Client: What surface of the target does this nanobody cover?

Consultant: A mostly helical face of a DUF1657 domain-containing protein from Bacillales, where hydrophobic patches lie among polar and charged side chains. Every structure and outcome here is predicted, with no binding measurements involved.

Client: The target sequence is: MTVANQVKEALGTLISAQASLEQFTQKAQNEKTKQIYSNAAAEIKDIIVHLDNRLTTIEQEEPQYRNLEH

The starting nanobody is: QVQLVESGGGLVQAGGSLRLSCTASGYTSDIATMAWYRQAPGKERELVAAIDLYGTPNYADSVKGRFTISRDNTKNTVSLQMDSLKPEDTAVYYCNAKVISLELRKRLDFWGQGTQVTVSS

Modelled complex:
Amino acid sequence: MTVANQVKEALGTLISAQASLEQFTQKAQNEKTKQIYSNAAAEIKDIIVHLDNRLTTIEQEEPQYRNLEH
Amino acid sequence: QVQLVESGGGLVQAGGSLRLSCTASGYTSDIATMAWYRQAPGKERELVAAIDLYGTPNYADSVKGRFTISRDNTKNTVSLQMDSLKPEDTAVYYCNAKVISLELRKRLDFWGQGTQVTVSS
Repeated sequence: MTVANQVKEALGTLISAQASLEQFTQKAQNEKTKQIYSNAAAEIKDIIVHLDNRLTTIEQEEPQYRNLEH
Repeated sequence: QVQLVESGGGLVQAGGSLRLSCTASGYTSDIATMAWYRQAPGKERELVAAIDLYGTPNYADSVKGRFTISRDNTKNTVSLQMDSLKPEDTAVYYCNAKVISLELRKRLDFWGQGTQVTVSS
């Protein structure tokens, strides 16, 4: 498994987790609970942003040697 | 959906400068990374520079020290200042946005139509 594919897997999991936390924030009625979910979603968003930037670089740096397999 | 509109391309002499600009519209709150790619005739599209939501840039080795990427999140604009231009910088330059869609639970790419940069000897 390439590093790019590993990062893509991690991103997919994190995006789903952020999506769930945003939904839980909307459903929560207690303000402290809303704040906990909202803060957790924001932390995951930060990780996603950093991994997305890294994946952009990795996709450019990976060799194109698979195109040499005729 | 995100729409990207590039501007600032043109013809310039070697050693000269150009500034490219790209403005995003639509669902821009989901944009994580904005980037510039370029493609010369007969070559594969390559990353030139990228900048994340927090302003952290990354550059291809071939442009480090000559190009500067910047981003204005209030205007949803990414710019590429290109200094010390060389004939080998001649290409179509494409704006790109990496969108994290929570609704689709997916990473998506959006592309501009491209702007021609020609560097003459």

Numbering runs sequentially along each chain, without an antibody scheme. Does K98→N gain or lose affinity against the start?

Consultant: It gains predicted affinity and becomes the current lead. In CDR3, K98 rests against target D52 and T56, whereas the shorter asparagine hydrogen-bonds to that aspartate. Binder D30 gains a salt bridge to target K45 and binder A32 meets target D52, though binder R107 loses its bridge to target E59. This suggests a closer fit for CDR1.

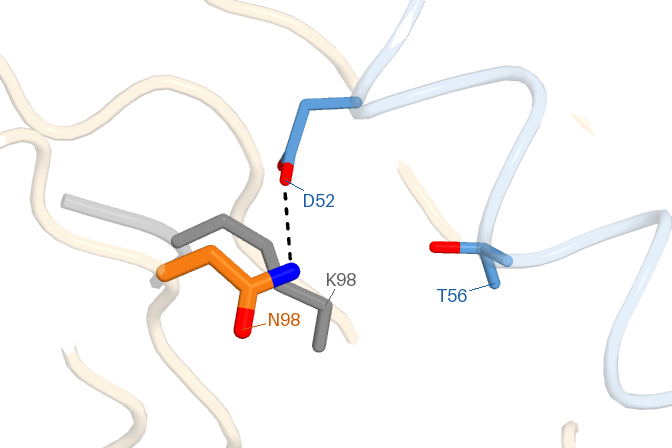
K98→N beside target D52 and T56, with the old side chain gray, the new one orange and target residues blue. Dashes in these pictures mark polar contacts in a single prediction; some don't hold up in repeat predictions, and the text doesn't count them.

Client: If I introduce D30→Y + E103→L + K106→L, does binding go down?

Consultant: Yes, predicted binding drops sharply, with no reliable placement on the target. In CDR1, the charge that pairs with target K45 disappears. In CDR3, E103 has no stable contact to lose and K106 only grazes target I15, but the three effects cannot be separated.

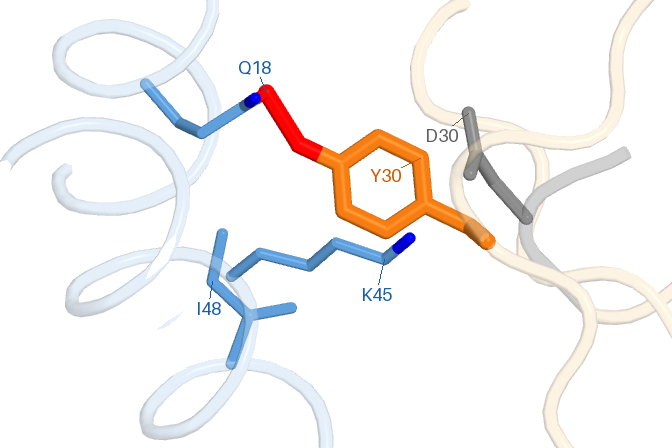
D30→Y with target Q18, K45 and I48.

Client: What is the net effect of D30→Y + T33→I?

Consultant: A large predicted loss. These CDR1 changes remove both the charge facing target K45 and the hydroxyl that bonds to target D52. The modelled complex is too uncertain to show what the replacements do.

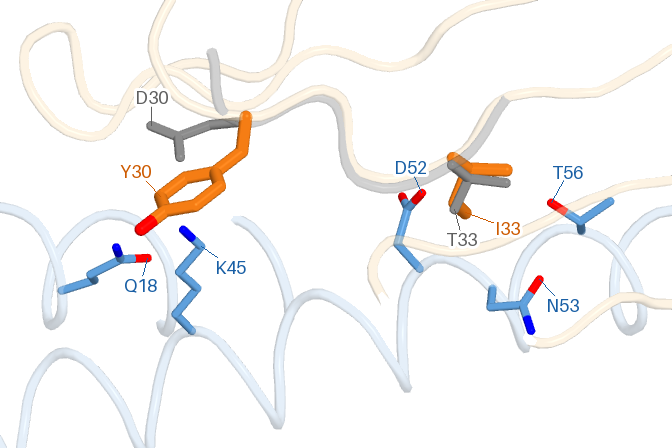
D30→Y + T33→I laid onto the earlier design's pose, near target Q18, K45 and D52.

Client: How does A32→V + T33→I + D52→N rank against the current lead?

Consultant: Far below it in predicted binding, without a dependable pose. In the lead, binder A32 and T33 meet target D52, while the binder's own D52, in CDR2, lies against target V49 and N53. Altering bulk and polarity together may disturb this central patch.

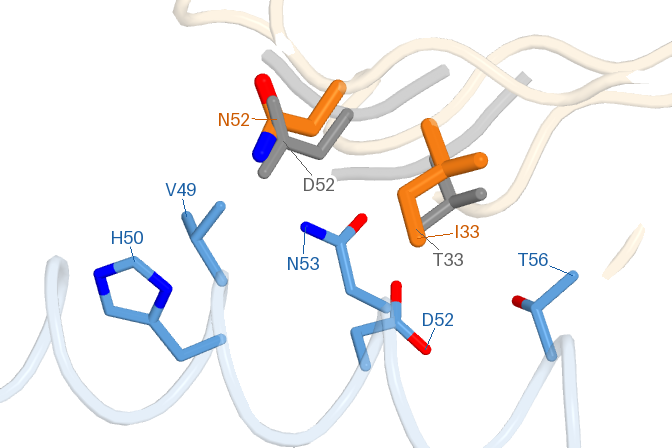
T33→I + D52→N with target V49, D52 and N53.

Client: Does Y54→H gain or lose affinity?

Consultant: It loses predicted affinity. This CDR2 tyrosine hydrogen-bonds to target D46 and lies against both D46 and V49, while histidine merely brushes V49. The smaller ring probably cannot span the polar and hydrophobic parts of the site.

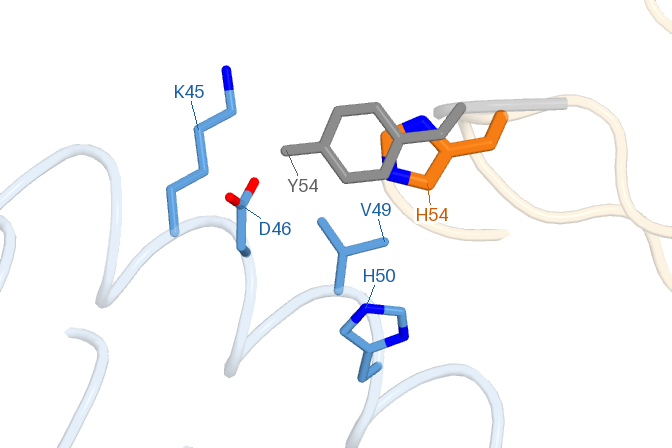
Y54→H with target D46 and V49.

Client: With A32→G + Y54→G + N58→E, does binding go down?

Consultant: Yes, steeply, in the prediction. In CDR2, E58 keeps the asparagine's hydrogen bond to target T57, but the glycines give up contacts with target D52, D46 and V49. Binder D52 and L53 also leave V49, and the salt bridge to target K45 goes. Stripping side chains seems to loosen their neighbours too.

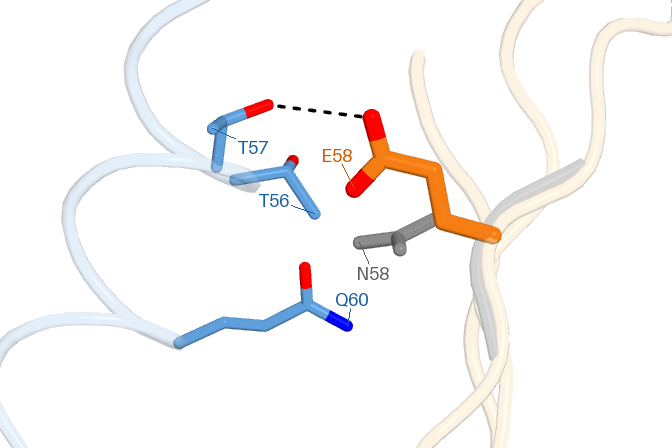
N58→E near target T56, T57 and Q60, with the old binder laid onto the new pose.

Client: What does D52→G + L102→I do overall?

Consultant: It causes a large loss of computed binding. In CDR3, isoleucine preserves leucine's contacts with target Q18 and A19. Glycine loses the aspartate's contact with target V49 and hardly reaches N53. New backbone hydrogen bonds form, but links to target K45 and T57 vanish, suggesting an unfavorable rearrangement.

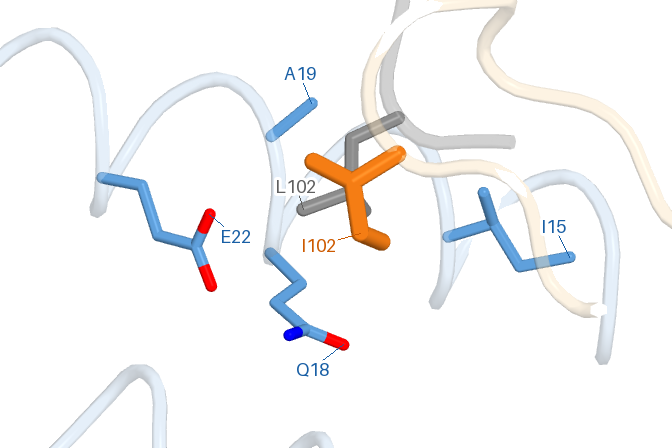
L102→I with target Q18 and A19.

Client: Where does A50→L + L53→I + R105→Q rank?

Consultant: Far below the current lead, with no credible pose predicted. In the lead's CDR2, A50 skims target T56 and L53 covers V49. In CDR3, R105 hydrogen-bonds to target S16, S20 and Q23. Glutamine may be too short for that network, though this design does not isolate it.

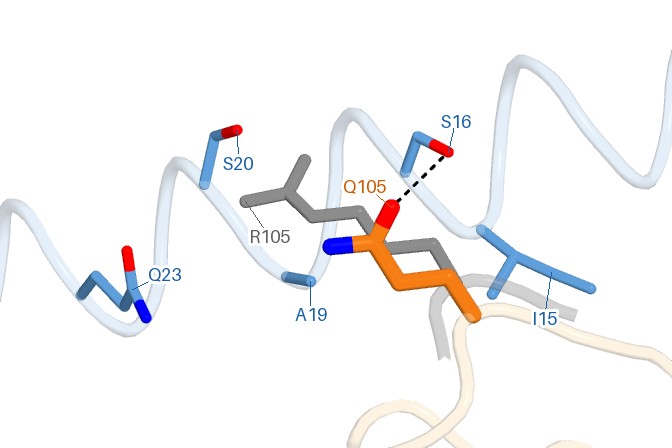
R105→Q with target S16, A19, S20 and Q23.

Client: Is affinity gained or lost with D30→N + A32→D + Y54→L?

Consultant: Much predicted affinity is lost, and the docking is unresolved. The changes remove the partners of target K45 and D46, and put a carboxylate where alanine touches target D52. Repulsion between like charges could contribute.

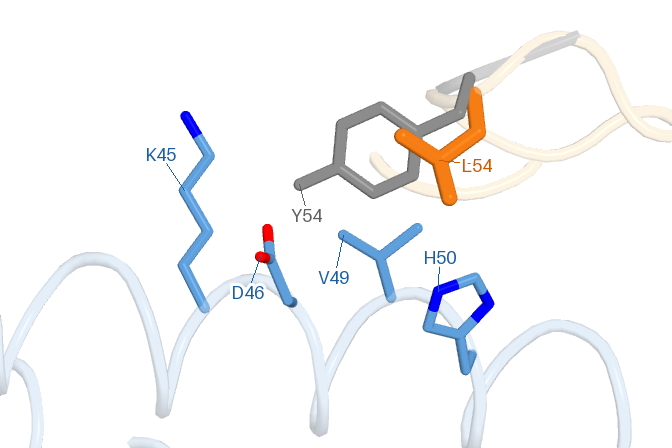
Y54→L laid onto the earlier design's pose, near target D46 and V49.

Client: If I make A32→Y + A50→N + R107→M, does binding fall?

Consultant: Yes, it is predicted to fall a long way, leaving no trustworthy pose. Methionine cannot reproduce the salt bridge from CDR3's R107 to target D52, and tyrosine may crowd alanine's place beside that same aspartate. Binder A50 has little contact to lose.

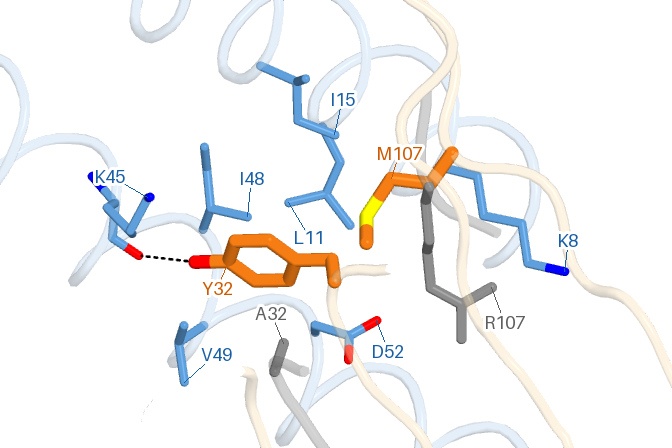
A32→Y + R107→M with target I15, I48, V49 and D52.

Client: What is the net effect of D30→Y + A32→T?

Consultant: A predicted gain, so both join N98 in the current lead. Y30 trades the salt bridge for packing against target K45 and Q18, plus a hydrogen bond to Q18. T32 keeps alanine's contact with target D52, adds a hydrogen bond to it and reaches V49. Threonine's hydroxyl and methyl seem suited to that mixed surface, though the credit belongs to the pair. Binder R107 loses contact with target L55.

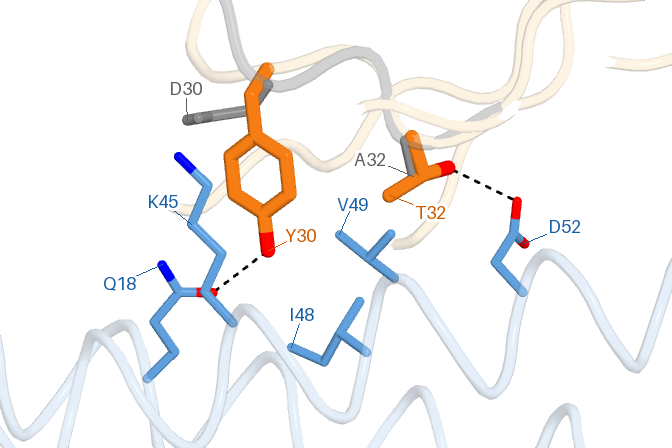
D30→Y + A32→T with target Q18, K45, V49 and D52.

Client: How does T33→I + N58→Q compare with that lead?

Consultant: Its predicted binding is far lower. The original residues hydrogen-bond to target D52 and T57, respectively. No convincing complex emerges for the replacements, so the contacts cannot say which matters.

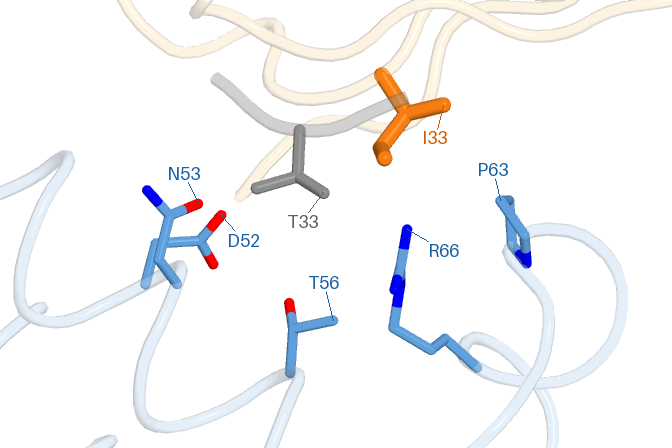
T33→I with target D52, N53 and T56.

Client: Does Y30→L + L102→D gain or lose affinity?

Consultant: It loses heavily in the prediction, and its placement is uncertain. Leucine cannot make tyrosine's hydrogen bond to target Q18, and aspartate brings a charge to where binder L102 covers target Q18 and A19. Either could be costly.

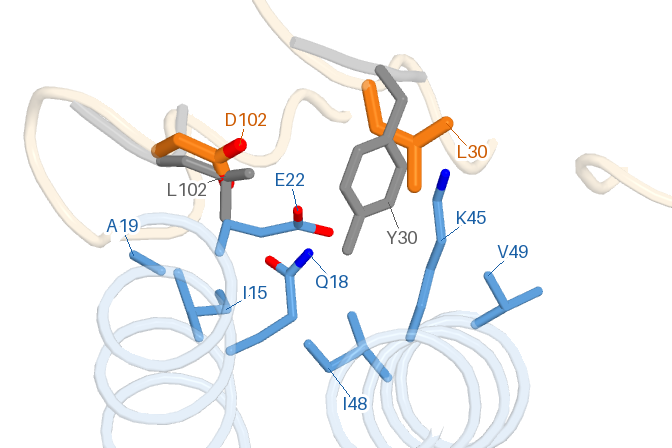
Y30→L + L102→D with target Q18, A19, E22 and K45.

Client: Does binding go down with L53→E + T56→S + R107→Q?

Consultant: Yes, computed binding plunges, with no settled pose. Glutamate is probably a poor substitute for leucine on hydrophobic target V49, and glutamine lacks the charge to pair with target D52. The binder's T56, in CDR2, only grazes target N53 in the lead.

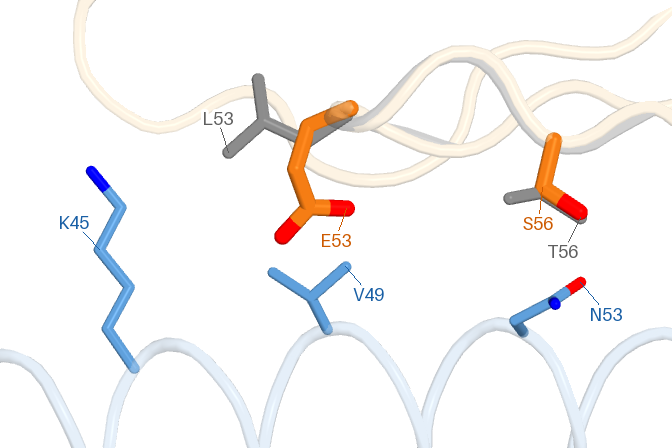
L53→E + T56→S laid onto the earlier design's pose, near target K45, V49 and N53.

Client: What is the effect of T33→I alone?

Consultant: A large predicted loss. The hydrogen bond to target D52 goes, isoleucine finds no lasting contact, and the nanobody shifts, with its R105 no longer packed against target S16. In this particular sequence, threonine appears to help hold the pose.

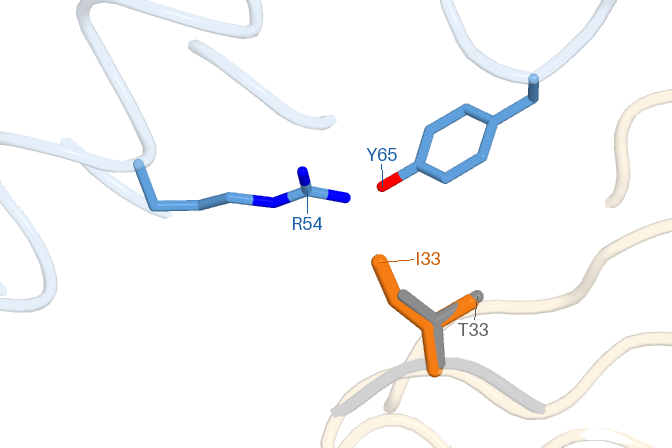
T33→I with target R54 and Y65, the old binder laid onto the new pose.

Client: Where does N58→Q + E103→L rank?

Consultant: About level with the current lead in predicted binding, so neither change is kept. Glutamine retains the hydrogen bond to target T57 and adds bonding to N53, while binder position 103 still has no regular partner. Extra hydrogen bonds need not improve a design.

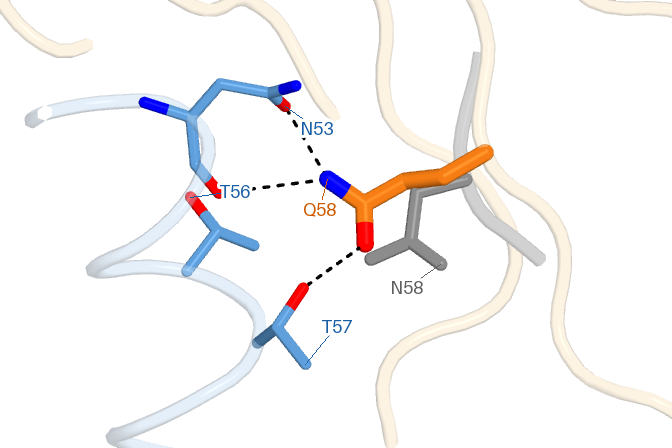
N58→Q with target N53, T56 and T57.

Client: Does T28→I + T33→I + D109→Q gain or lose affinity?

Consultant: It gains predicted affinity, and all three enter the current lead. I33 now nestles against target D52 and N53 in place of threonine's hydrogen bond. Binder D52 gains a hydrogen bond to target N53 and binder R107 packs against target D52, while framework L47 leaves target T56. Neither position 28 in CDR1 nor 109 in CDR3 holds a contact before or after, so the contacts don't explain why isoleucine fares so differently in their company.

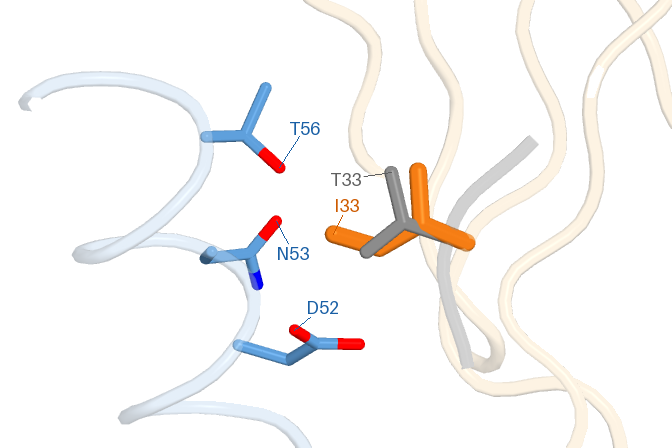
T33→I with target D52, N53 and T56.

Client: If I add F110→Y, does binding go down?

Consultant: No, predicted binding holds roughly steady, and the lead keeps F110. Neither ring at this CDR3 position engages the target consistently, which probably leaves the added hydroxyl little to do.

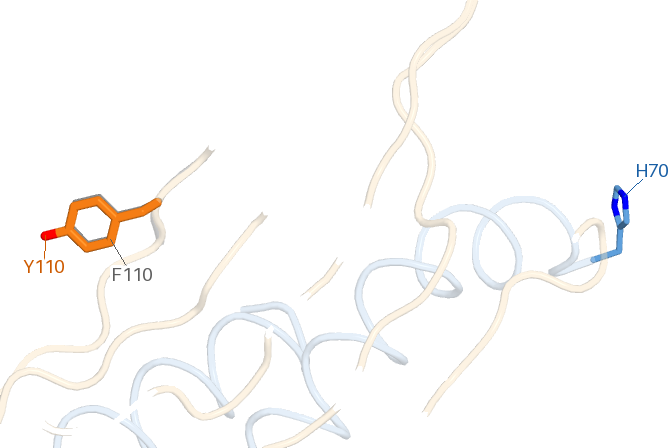
F110→Y with target H70.

Client: What is the net effect of Y30→D + R105→L?

Consultant: A large predicted loss. Aspartate restores the salt bridge to target K45 but gives up Q18. Leucine touches target I15 in place of arginine's hydrogen bonds to S16, S20 and Q23, and binder T32 loses packing on target D52. Renewed contacts from binder R107 to target L55 and E59 apparently cannot compensate.

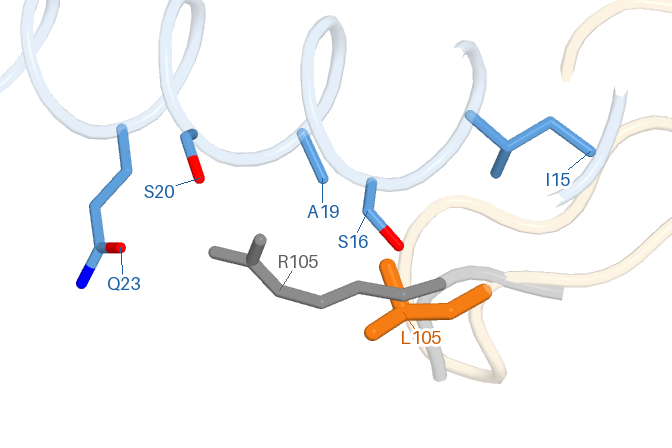
R105→L with target I15, S16, S20 and Q23.

Client: Which design comes out best overall?

Consultant: The one carrying T28→I + D30→Y + A32→T + T33→I + K98→N + D109→Q. It is predicted to bind far better than the start, with a confidently modelled interface.

Its sequence is: QVQLVESGGGLVQAGGSLRLSCTASGYISYITIMAWYRQAPGKERELVAAIDLYGTPNYADSVKGRFTISRDNTKNTVSLQMDSLKPEDTAVYYCNANVISLELRKRLQFWGQGTQVTVSS

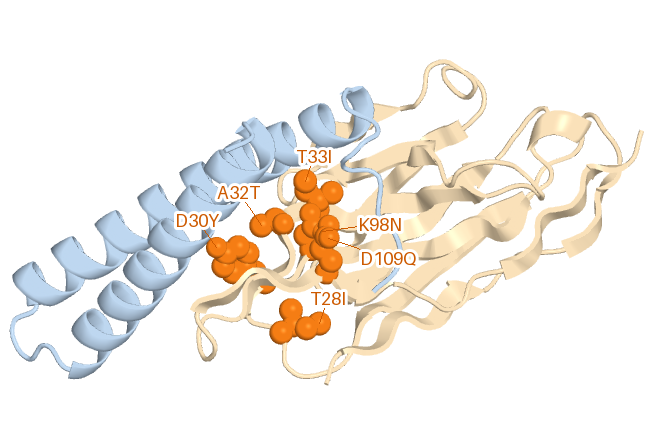
The whole final complex, with the target pale blue, the binder pale orange and side chains that differ from the start as orange spheres.

Client: So what does this target want from a binder?

Consultant: The predictions favor surrounding target D52 with compact hydrogen-bonding side chains, binder T32 and N98, and a positive partner, R107. Binder I33 fits there too, but only in the design that also carries I28 and Q109. Nearby, target V49 is covered by binder D52, hydrophobic L53 and Y54, whose hydroxyl reaches target D46.

Along target I15 to Q23, they favor hydrophobic binder I100 on I15 and L102 on Q18 and A19, with the long, polar R105 reaching S16, S20 and Q23. Aromatic binder Y30 links target Q18 to K45, while binder L47 and N58 meet target Q60.

They argue against shrinking binder Y54, putting glycines in the central patch, placing acids at binder positions 32, 53 or 102, and replacing R105 or R107. Apart from Y54, those warnings rest on combined changes, so they are less certain for any one position.